A binder for this site, on a phosphopantetheine attachment domain from Streptomyces, has to satisfy two kinds of chemistry at once. The surface is mostly helical and sets greasy side chains beside charged ones, so a partner must cover the first without stranding the second away from water. The binder here is a 126-residue nanobody.

Target sequence: MTAEIKSIVARVLEIPVDSVHDDLSPETSGVWTSLNHVRLIAAVEDAYSIKFQSNEIRSVRSVSALRRIVLMKTGGRRHESAE

Starting nanobody: QVQLQESGGGLVQAGGSLRLSCAASGGIDGLDIMAWFRQAPGKAREFAAGILLEAGTTDYEDSVKGRFTISRDNAKNTMYLQMNSLKPEDTAVYYCAAMEEQEDFRPRSPEDYAYWGKGTQVTVSS

The two are predicted to dock like this:
């Protein structure tokens, strides 16, 4: 889960995966713009076949917050290894 | 250090409703997830519903989905379980559980929850 989420963030924000830390935030990162926030939510929704509610989208203020919502919505199931 | 206290259990006829409460106290600032588990006679303790406290994200076991609603009042650190359309198979001891923030976790697995209440009995008669 953690590596998958960080890879998605790196792809959407167009930054190296090694620079994607749990505390990375739209308040502290210039590349995490409002447009990229929308793109990030959509990419995660597609990757995990989930939908975020409005309050959840607003609560994503870090990579860690994003990951915890995904873990809760998927019941802690990761992408199967073959996928 | 974290203490959880359930209330609201009791005896109810099939089709009825109950509302369970769980009050969290102590060093609660680090809590991330709260959940209800239930244990029917002779069975393992099983996940019923959970909530991510900050985002409000909920998760329900399939057999209770649409009938049970989990919610919270973060100002008082109280979690609720509204149980509607109760069936005899809902009869169980219901446990409140809580987990601090972790990098990785299984929200439906009791092993990942560090804090537990003593449980409240719910009995649904036919």
């Amino acid at each position: 889960m953690t590596a998958e989420i960080k890879s998605i963030v790196a792809r959407v924000l167009e930054i190296p995966v090694d620079s994607v830390h749990d505390d990375l935030s739209p308040e502290t990162s210039g590349v995490w713009t409002s447009l990229n926030h929308v793109r990030l939510i959509a990419a995660v929704e597609d990757a995990y076949s989930i939908k975020f509610q409005s309050n959840e989208i607003r609560s994503v203020r870090s990579v860690s917050a994003l990951r915890r919502i995904v873990l809760m919505k998927t019941g802690g199931r990761r992408h199967e290894s073959a996928e | 250090q974290v203490q959880l206290q359930e209330s609201g259990g009791g005896l109810v006829q099939a089709g009825g409703s109950l509302r369970l409460s769980c009050a969290a106290s102590g060093g609660i600032d680090g809590l991330d997830i709260m959940a209800w588990f239930r244990q029917a006679p002779g069975k393992a303790r099983e996940f019923a519903a959970g909530i991510l406290l900050e985002a409000g994200t909920t998760d329900y076991e399939d057999s209770v989905k649409g009938r049970f609603t989990i919610s919270r009042d973060n100002a008082k650190n109280t979690m609720y379980l509204q149980m509607n359309s109760l069936k005899p198979e809902d009869t169980a001891v219901y446990y409140c559980a809580a987990m601090e923030e972790q990098e990785d976790f299984r929200p439906r697995s009791p092993e990942d929850y560090a804090y537990w209440g003593k449980g409240t009995q719910v009995t649904v008669s036919s």

Residues are numbered sequentially along each chain, not by an antibody scheme. All structures and binding outcomes here are computed estimates, and none has been measured. Each variant is compared with the parent, the best design up to that point.

## Variant 1: G56T

The binder's G56, in CDR2, has no steady contact with the target. We can call G56T about neutral for predicted binding, and the parent stays. The threonine forms a hydrogen bond to target N55, which may gain little more than it costs in lost bonds to water.

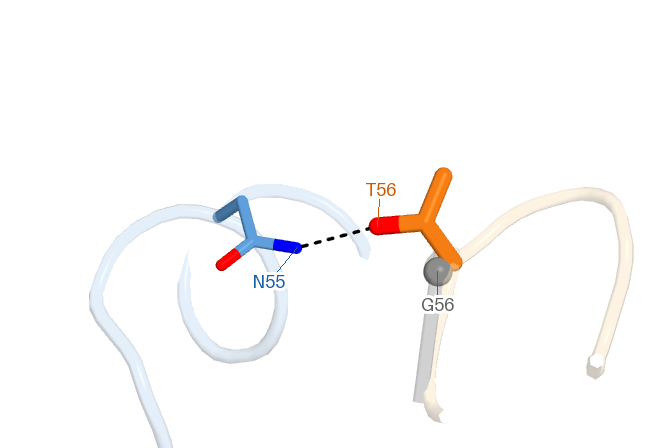
G56T beside target N55, with the old side chain gray, the new one orange and target residues blue. Each close-up shows one of several predicted models, with close polar atoms joined by dashes; the discussion ignores those that don't recur across predictions.

## Variant 2: L52I and R106G

In CDR2, L52 packs against target R68 and I69, while R106 in CDR3 only grazes target G76. With both edits, predicted binding goes down. The isoleucine keeps leucine's partners and adds target M72, the glycine has no steady contact, and binder E54 loses its salt bridge to R68. Altered branching at 52 or a looser CDR3 could be responsible.

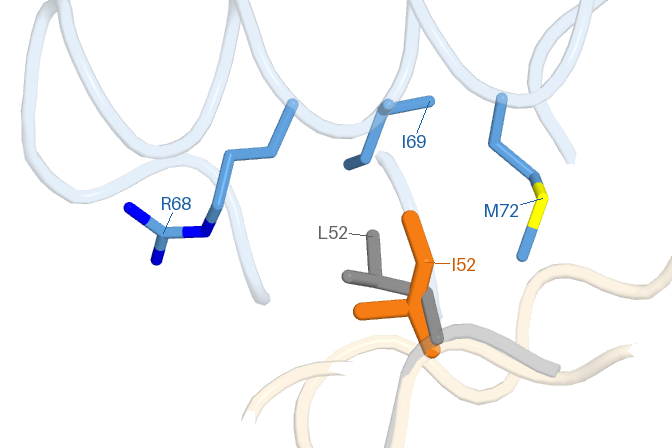
L52I with target R68, I69 and M72.

## Variant 3: L52W

L52W alone puts a double ring in place of the leucine lying against target R68 and I69. The prediction flags a large fall in affinity. No reliable pose emerges, so new contacts cannot be read, but tryptophan is plausibly too bulky here.

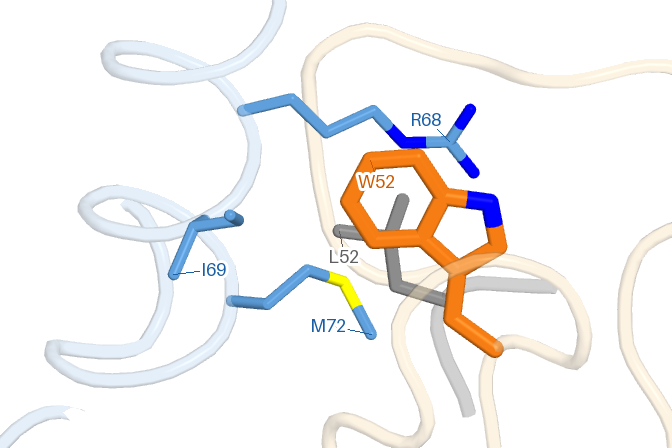
L52W with target R68, I69 and M72.

## Variant 4: F105T

F105, in CDR3, rests on target R68 and L71. When it becomes threonine, modelled binding drops. The short side chain scarcely reaches either residue, and the binder also loses E103's backbone hydrogen bond to target R67 and P107's packing on target G75. The ring probably seats the surrounding loop as well as covering nonpolar surface.

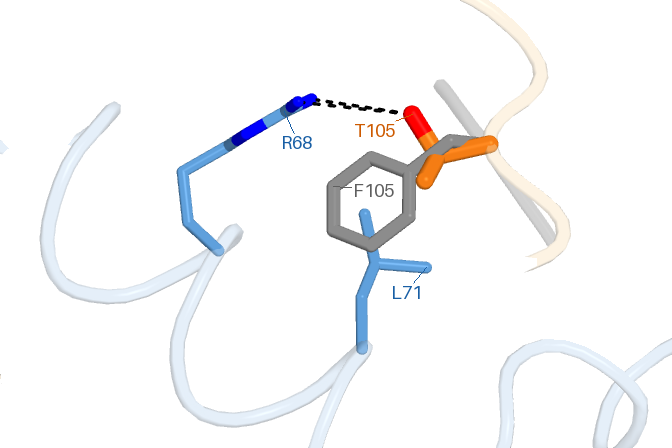
F105T with target R68 and L71.

## Variant 5: D32E

D32, in CDR1, forms a salt bridge with target R68. Lengthening it to glutamate leaves the binder about as sticky in the model, and the parent stays. E32 keeps the bridge and adds packing on R68, but binder E54 loses its own bridge and binder E101 its hydrogen bond to target S64. Gains and losses may cancel.

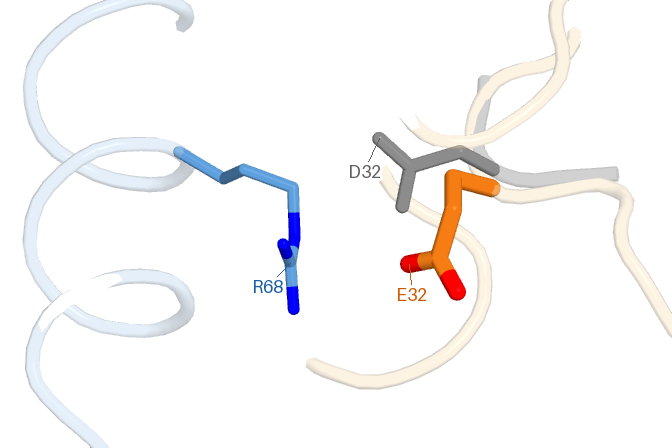
D32E with target R68.

## Variant 6: I33V

I33, also in CDR1, packs on target M72. According to the prediction, I33V makes the binder better at holding the target, and it becomes the parent. Valine still touches M72, while binder D32 gains packing on target R68 and binder F105 reaches M72, although the E54 salt bridge is lost. Removing one carbon may let the neighbors settle closer.

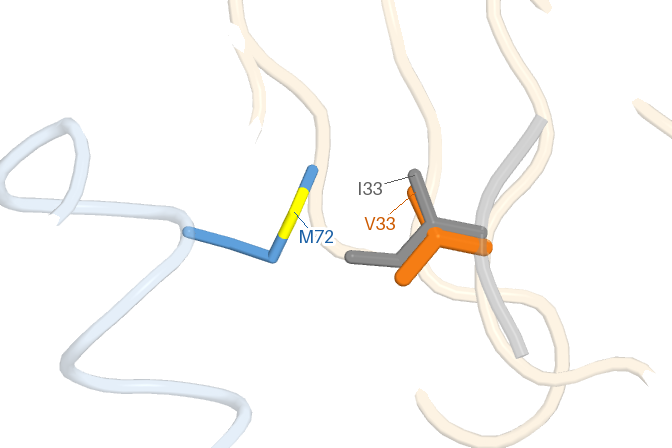
I33V with target M72.

## Variant 7: D59N

D59, in CDR2, only brushes target M72. D59N counts as a winner for predicted binding and is carried forward with V33. The asparagine forms a hydrogen bond to the M72 backbone, though binder F105 slips off that residue. An amide can donate to a backbone carbonyl, as a charged aspartate cannot, which likely explains the gain.

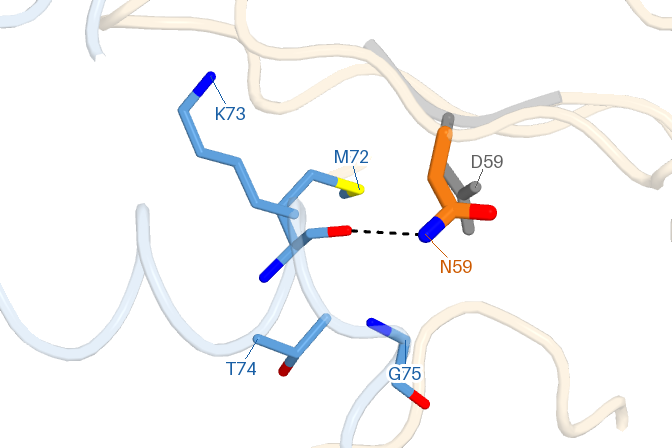
D59N near target M72, K73, T74 and G75.

## Variant 8: T57G

T57, in CDR2, forms a hydrogen bond to target E56 and packs on E56, M72 and K73. With glycine here, predicted binding goes sharply down. Only faint contact with E56 and M72 survives. Binder Q102 gains a backbone hydrogen bond to target R68 and F105 regains M72, but these apparently cannot replace threonine's combination of hydroxyl and packing surface.

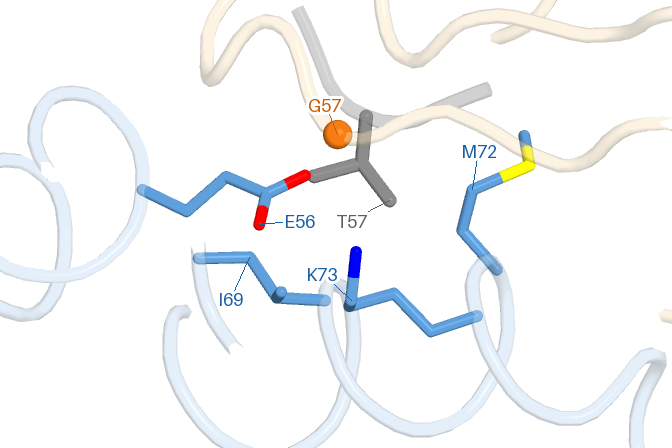
T57G with target E56, I69, M72 and K73.

## Variant 9: D104L and P107V

In CDR3, D104 lies at the fringe of target M1 and L71, and P107 packs on target M72 and G75. The pair of edits registers a rise in computed affinity, and both join the parent.

L104 now packs on M1 and L71, nonpolar partners better suited to leucine than to a carboxylate. V107 keeps proline's contacts and adds a backbone-to-backbone hydrogen bond with G75, plausibly through the amide hydrogen that proline lacks. Binder F105 also returns to M72. Either edit, or both, could supply the gain.

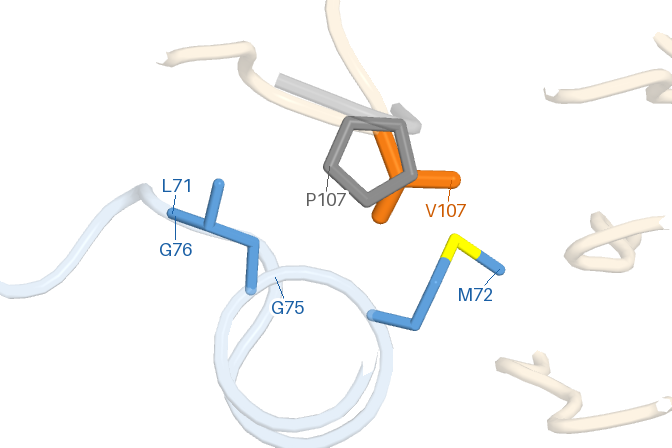
P107V with target L71, M72, G75 and G76.

## Variant 10: F105W

F105 now covers target R68, L71 and M72. On enlarging it to tryptophan, modelled binding drops. W105 touches the same residues, but binder L104 loses its packing on target M1 and L71. The larger ring seems to displace its neighbor, suggesting that size matters in both directions here.

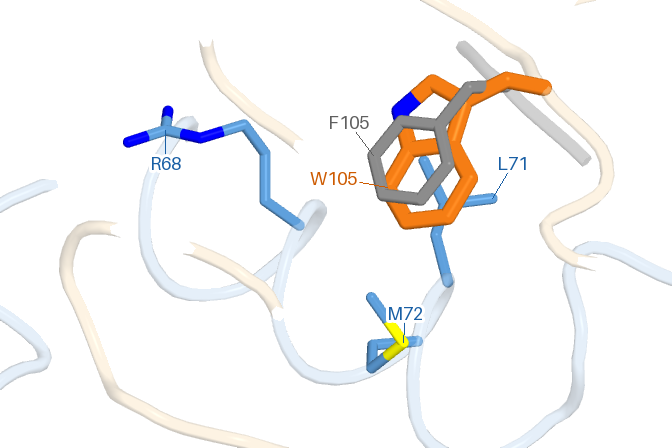
F105W with target R68, L71 and M72.

## Variant 11: V33T and L104E

V33 packs on target M72, and L104 on target M1 and L71. Making both polar renders the binder less sticky in the model. T33 still meets M72, but binder F105 no longer does. E104 keeps M1, gives up L71, and forms hydrogen bonds to target T2 and its backbone. Those bonds may not repay the lost nonpolar contact, though the effects of the two edits cannot be separated.

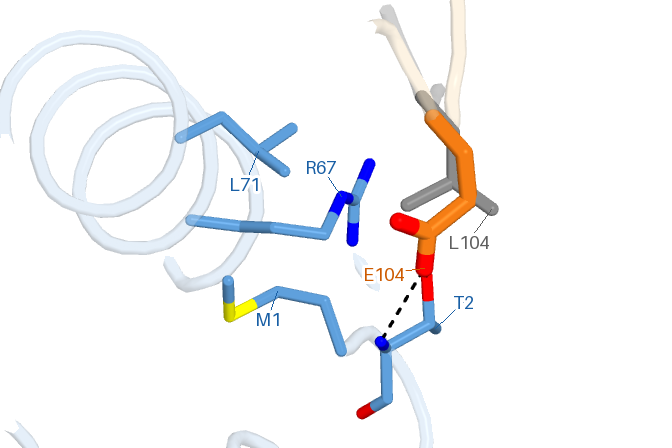
L104E with target M1, T2, R67 and L71.

## Variant 12: E103H

In the parent, CDR3's E103 has a hydrogen bond to target T2 and a backbone one to target R67. According to the prediction, E103H holds the target about equally well, so it is not adopted. Histidine keeps those bonds, adds others to target D22 and R67, and packs on R67. However, the E54 bridge to R68, which this parent has regained, disappears along with L104's packing on M1, perhaps offsetting the additions.

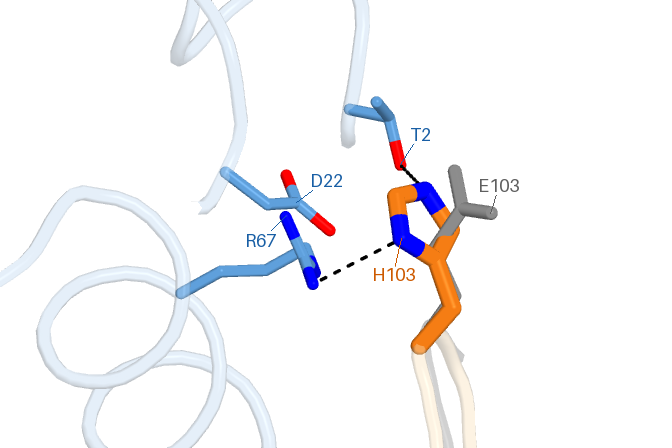
E103H with target T2, D22 and R67.

## Variant 13: A55Q

A55, in CDR2, packs on target I69 and makes a backbone hydrogen bond to target N55. A55Q is a loser for predicted binding. Glutamine packs on target S59 and I69, but the N55 bond is gone, as are binder D32's packing on R68 and E54's bridge to it. The longer side chain probably nudges the loop out of position.

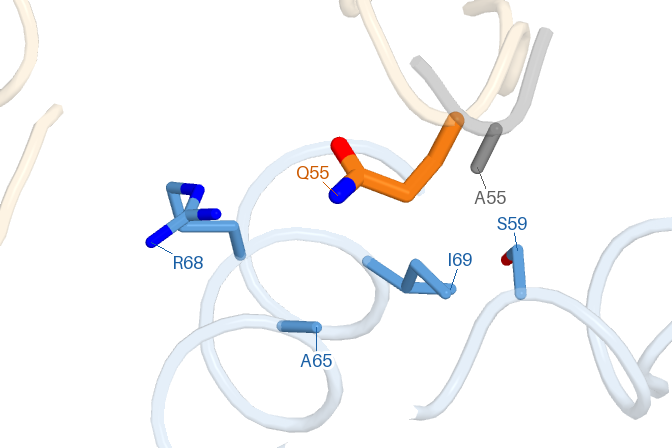
A55Q with target S59, A65, R68 and I69.

## Variant 14: G50W

G50, in CDR2, makes only marginal contact with target M72. With tryptophan in its place, predicted binding goes far down, and the model cannot dock the binder with confidence. A likely reading is that the glycine leaves room that M72 or neighboring binder residues need.

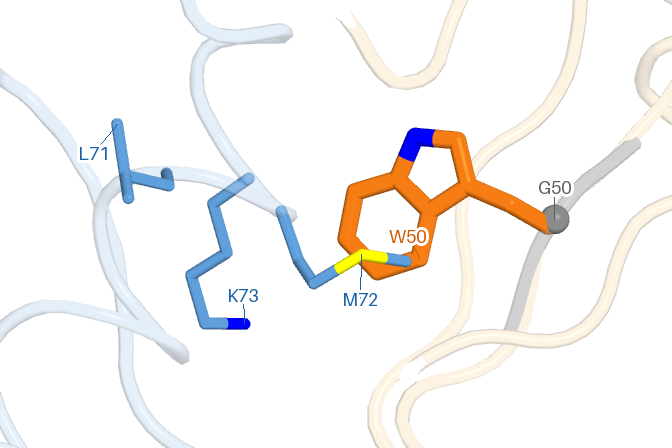
G50W laid onto the parent's pose, with target L71, M72 and K73.

## Variant 15: L52W and R108K

L52 by now packs on target R68, I69 and M72, while R108 in CDR3 has no steady target contact. The two edits signal a large fall in computed affinity. K108 likewise stays clear of the target. W52 keeps leucine's partners and reaches target A65, but the binder loses D32's packing on R68, E54's salt bridge and A55's packing on I69. Since L52W also fared badly alone, crowding by the ring is the likelier cause.

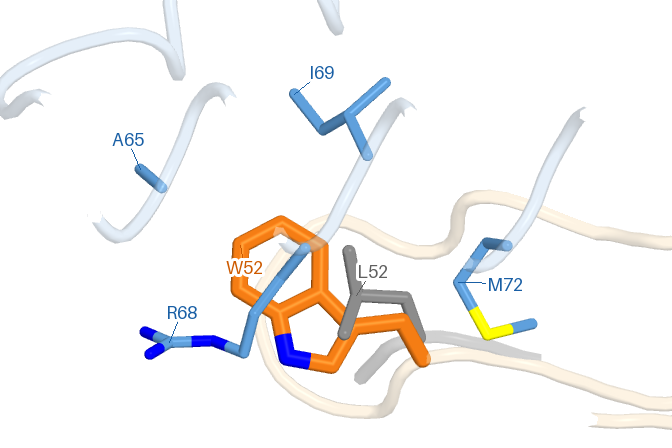
L52W with target A65, R68, I69 and M72.

## Variant 16: V33F and L52H

V33 and L52 both touch target M72, and L52 also meets R68 and I69. With rings at both positions, modelled binding drops steeply, and no dependable pose is found. Crowding around M72 is plausible, as is a penalty for burying polar histidine, but neither edit can be singled out.

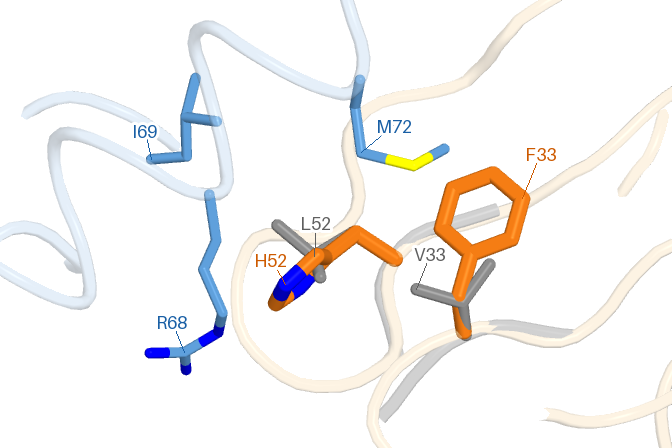
V33F and L52H laid onto the parent's pose, with target R68, I69 and M72.

## Variant 17: F105A

F105A removes the ring that lies across target R68, L71 and M72. In the model, the binder becomes far less sticky. Alanine merely skims target L71 and G76, and the losses spread to D32's packing on R68, E103's bond to T2 and L104's packing on M1. As with threonine, a small side chain seems unable to support the surrounding contacts.

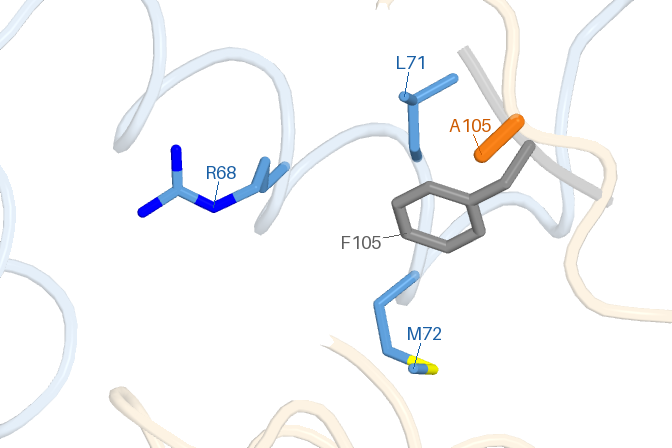
F105A with target R68, L71 and M72.

## Variant 18: T57D

T57D replaces the threonine that bonds to target E56 and packs on E56, M72 and K73. According to the prediction, the binder is much worse at holding the target, with no trustworthy pose. Like glycine, aspartate lacks threonine's hydroxyl and methyl, and its charge would probably also repel E56.

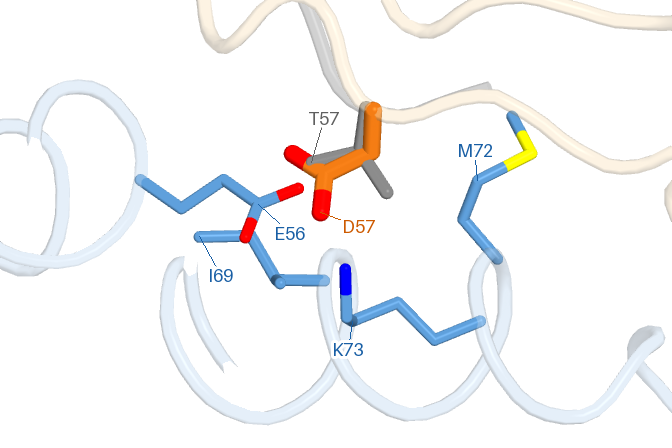
T57D with target E56, I69, M72 and K73.

## What the target asks of a binder

The best design is variant 9, carrying I33V, D59N, D104L and P107V. Its interface is modelled with confidence, and it is predicted to bind far better than the starting nanobody.

Final sequence: QVQLQESGGGLVQAGGSLRLSCAASGGIDGLDVMAWFRQAPGKAREFAAGILLEAGTTNYEDSVKGRFTISRDNAKNTMYLQMNSLKPEDTAVYYCAAMEEQELFRVRSPEDYAYWGKGTQVTVSS

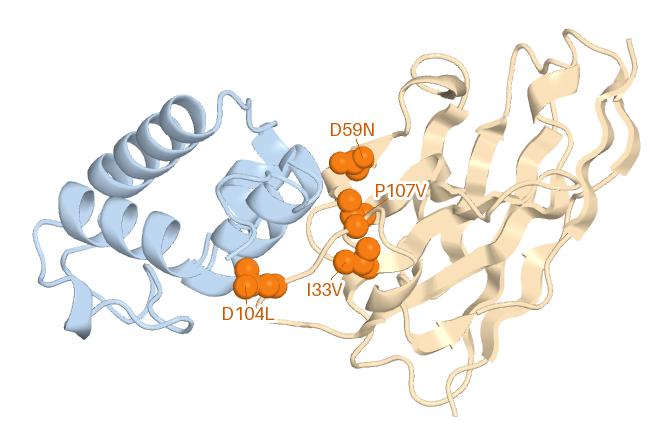
The final complex, with the target pale blue, the binder pale orange and the side chains that differ from the start as orange spheres.

The predictions favor close-fitting nonpolar side chains around target I69, L71 and M72: valine at binder position 33, leucine at 52 and phenylalanine at 105. Leucine at 104 and valine at 107, favored as a pair, cover target M1, L71, M72 and G75. Target R68 is met by acids at binder positions 32, 54 and 101, and either acid serves at 32. Threonine at 57 suits target E56, asparagine at 59 suits the M72 backbone, and alanine at 55 keeps the backbone bond to N55.

The predictions disfavor tryptophan at 50, 52 or 105, a small side chain at 105, glutamine at 55, glycine or aspartate at 57, and polar residues at 33 and 104 together. Extra hydrogen bonds at 56 or 103 bring no clear predicted gain. Overall, the modelled site favors side chains that fit while leaving their neighbors' contacts largely in place.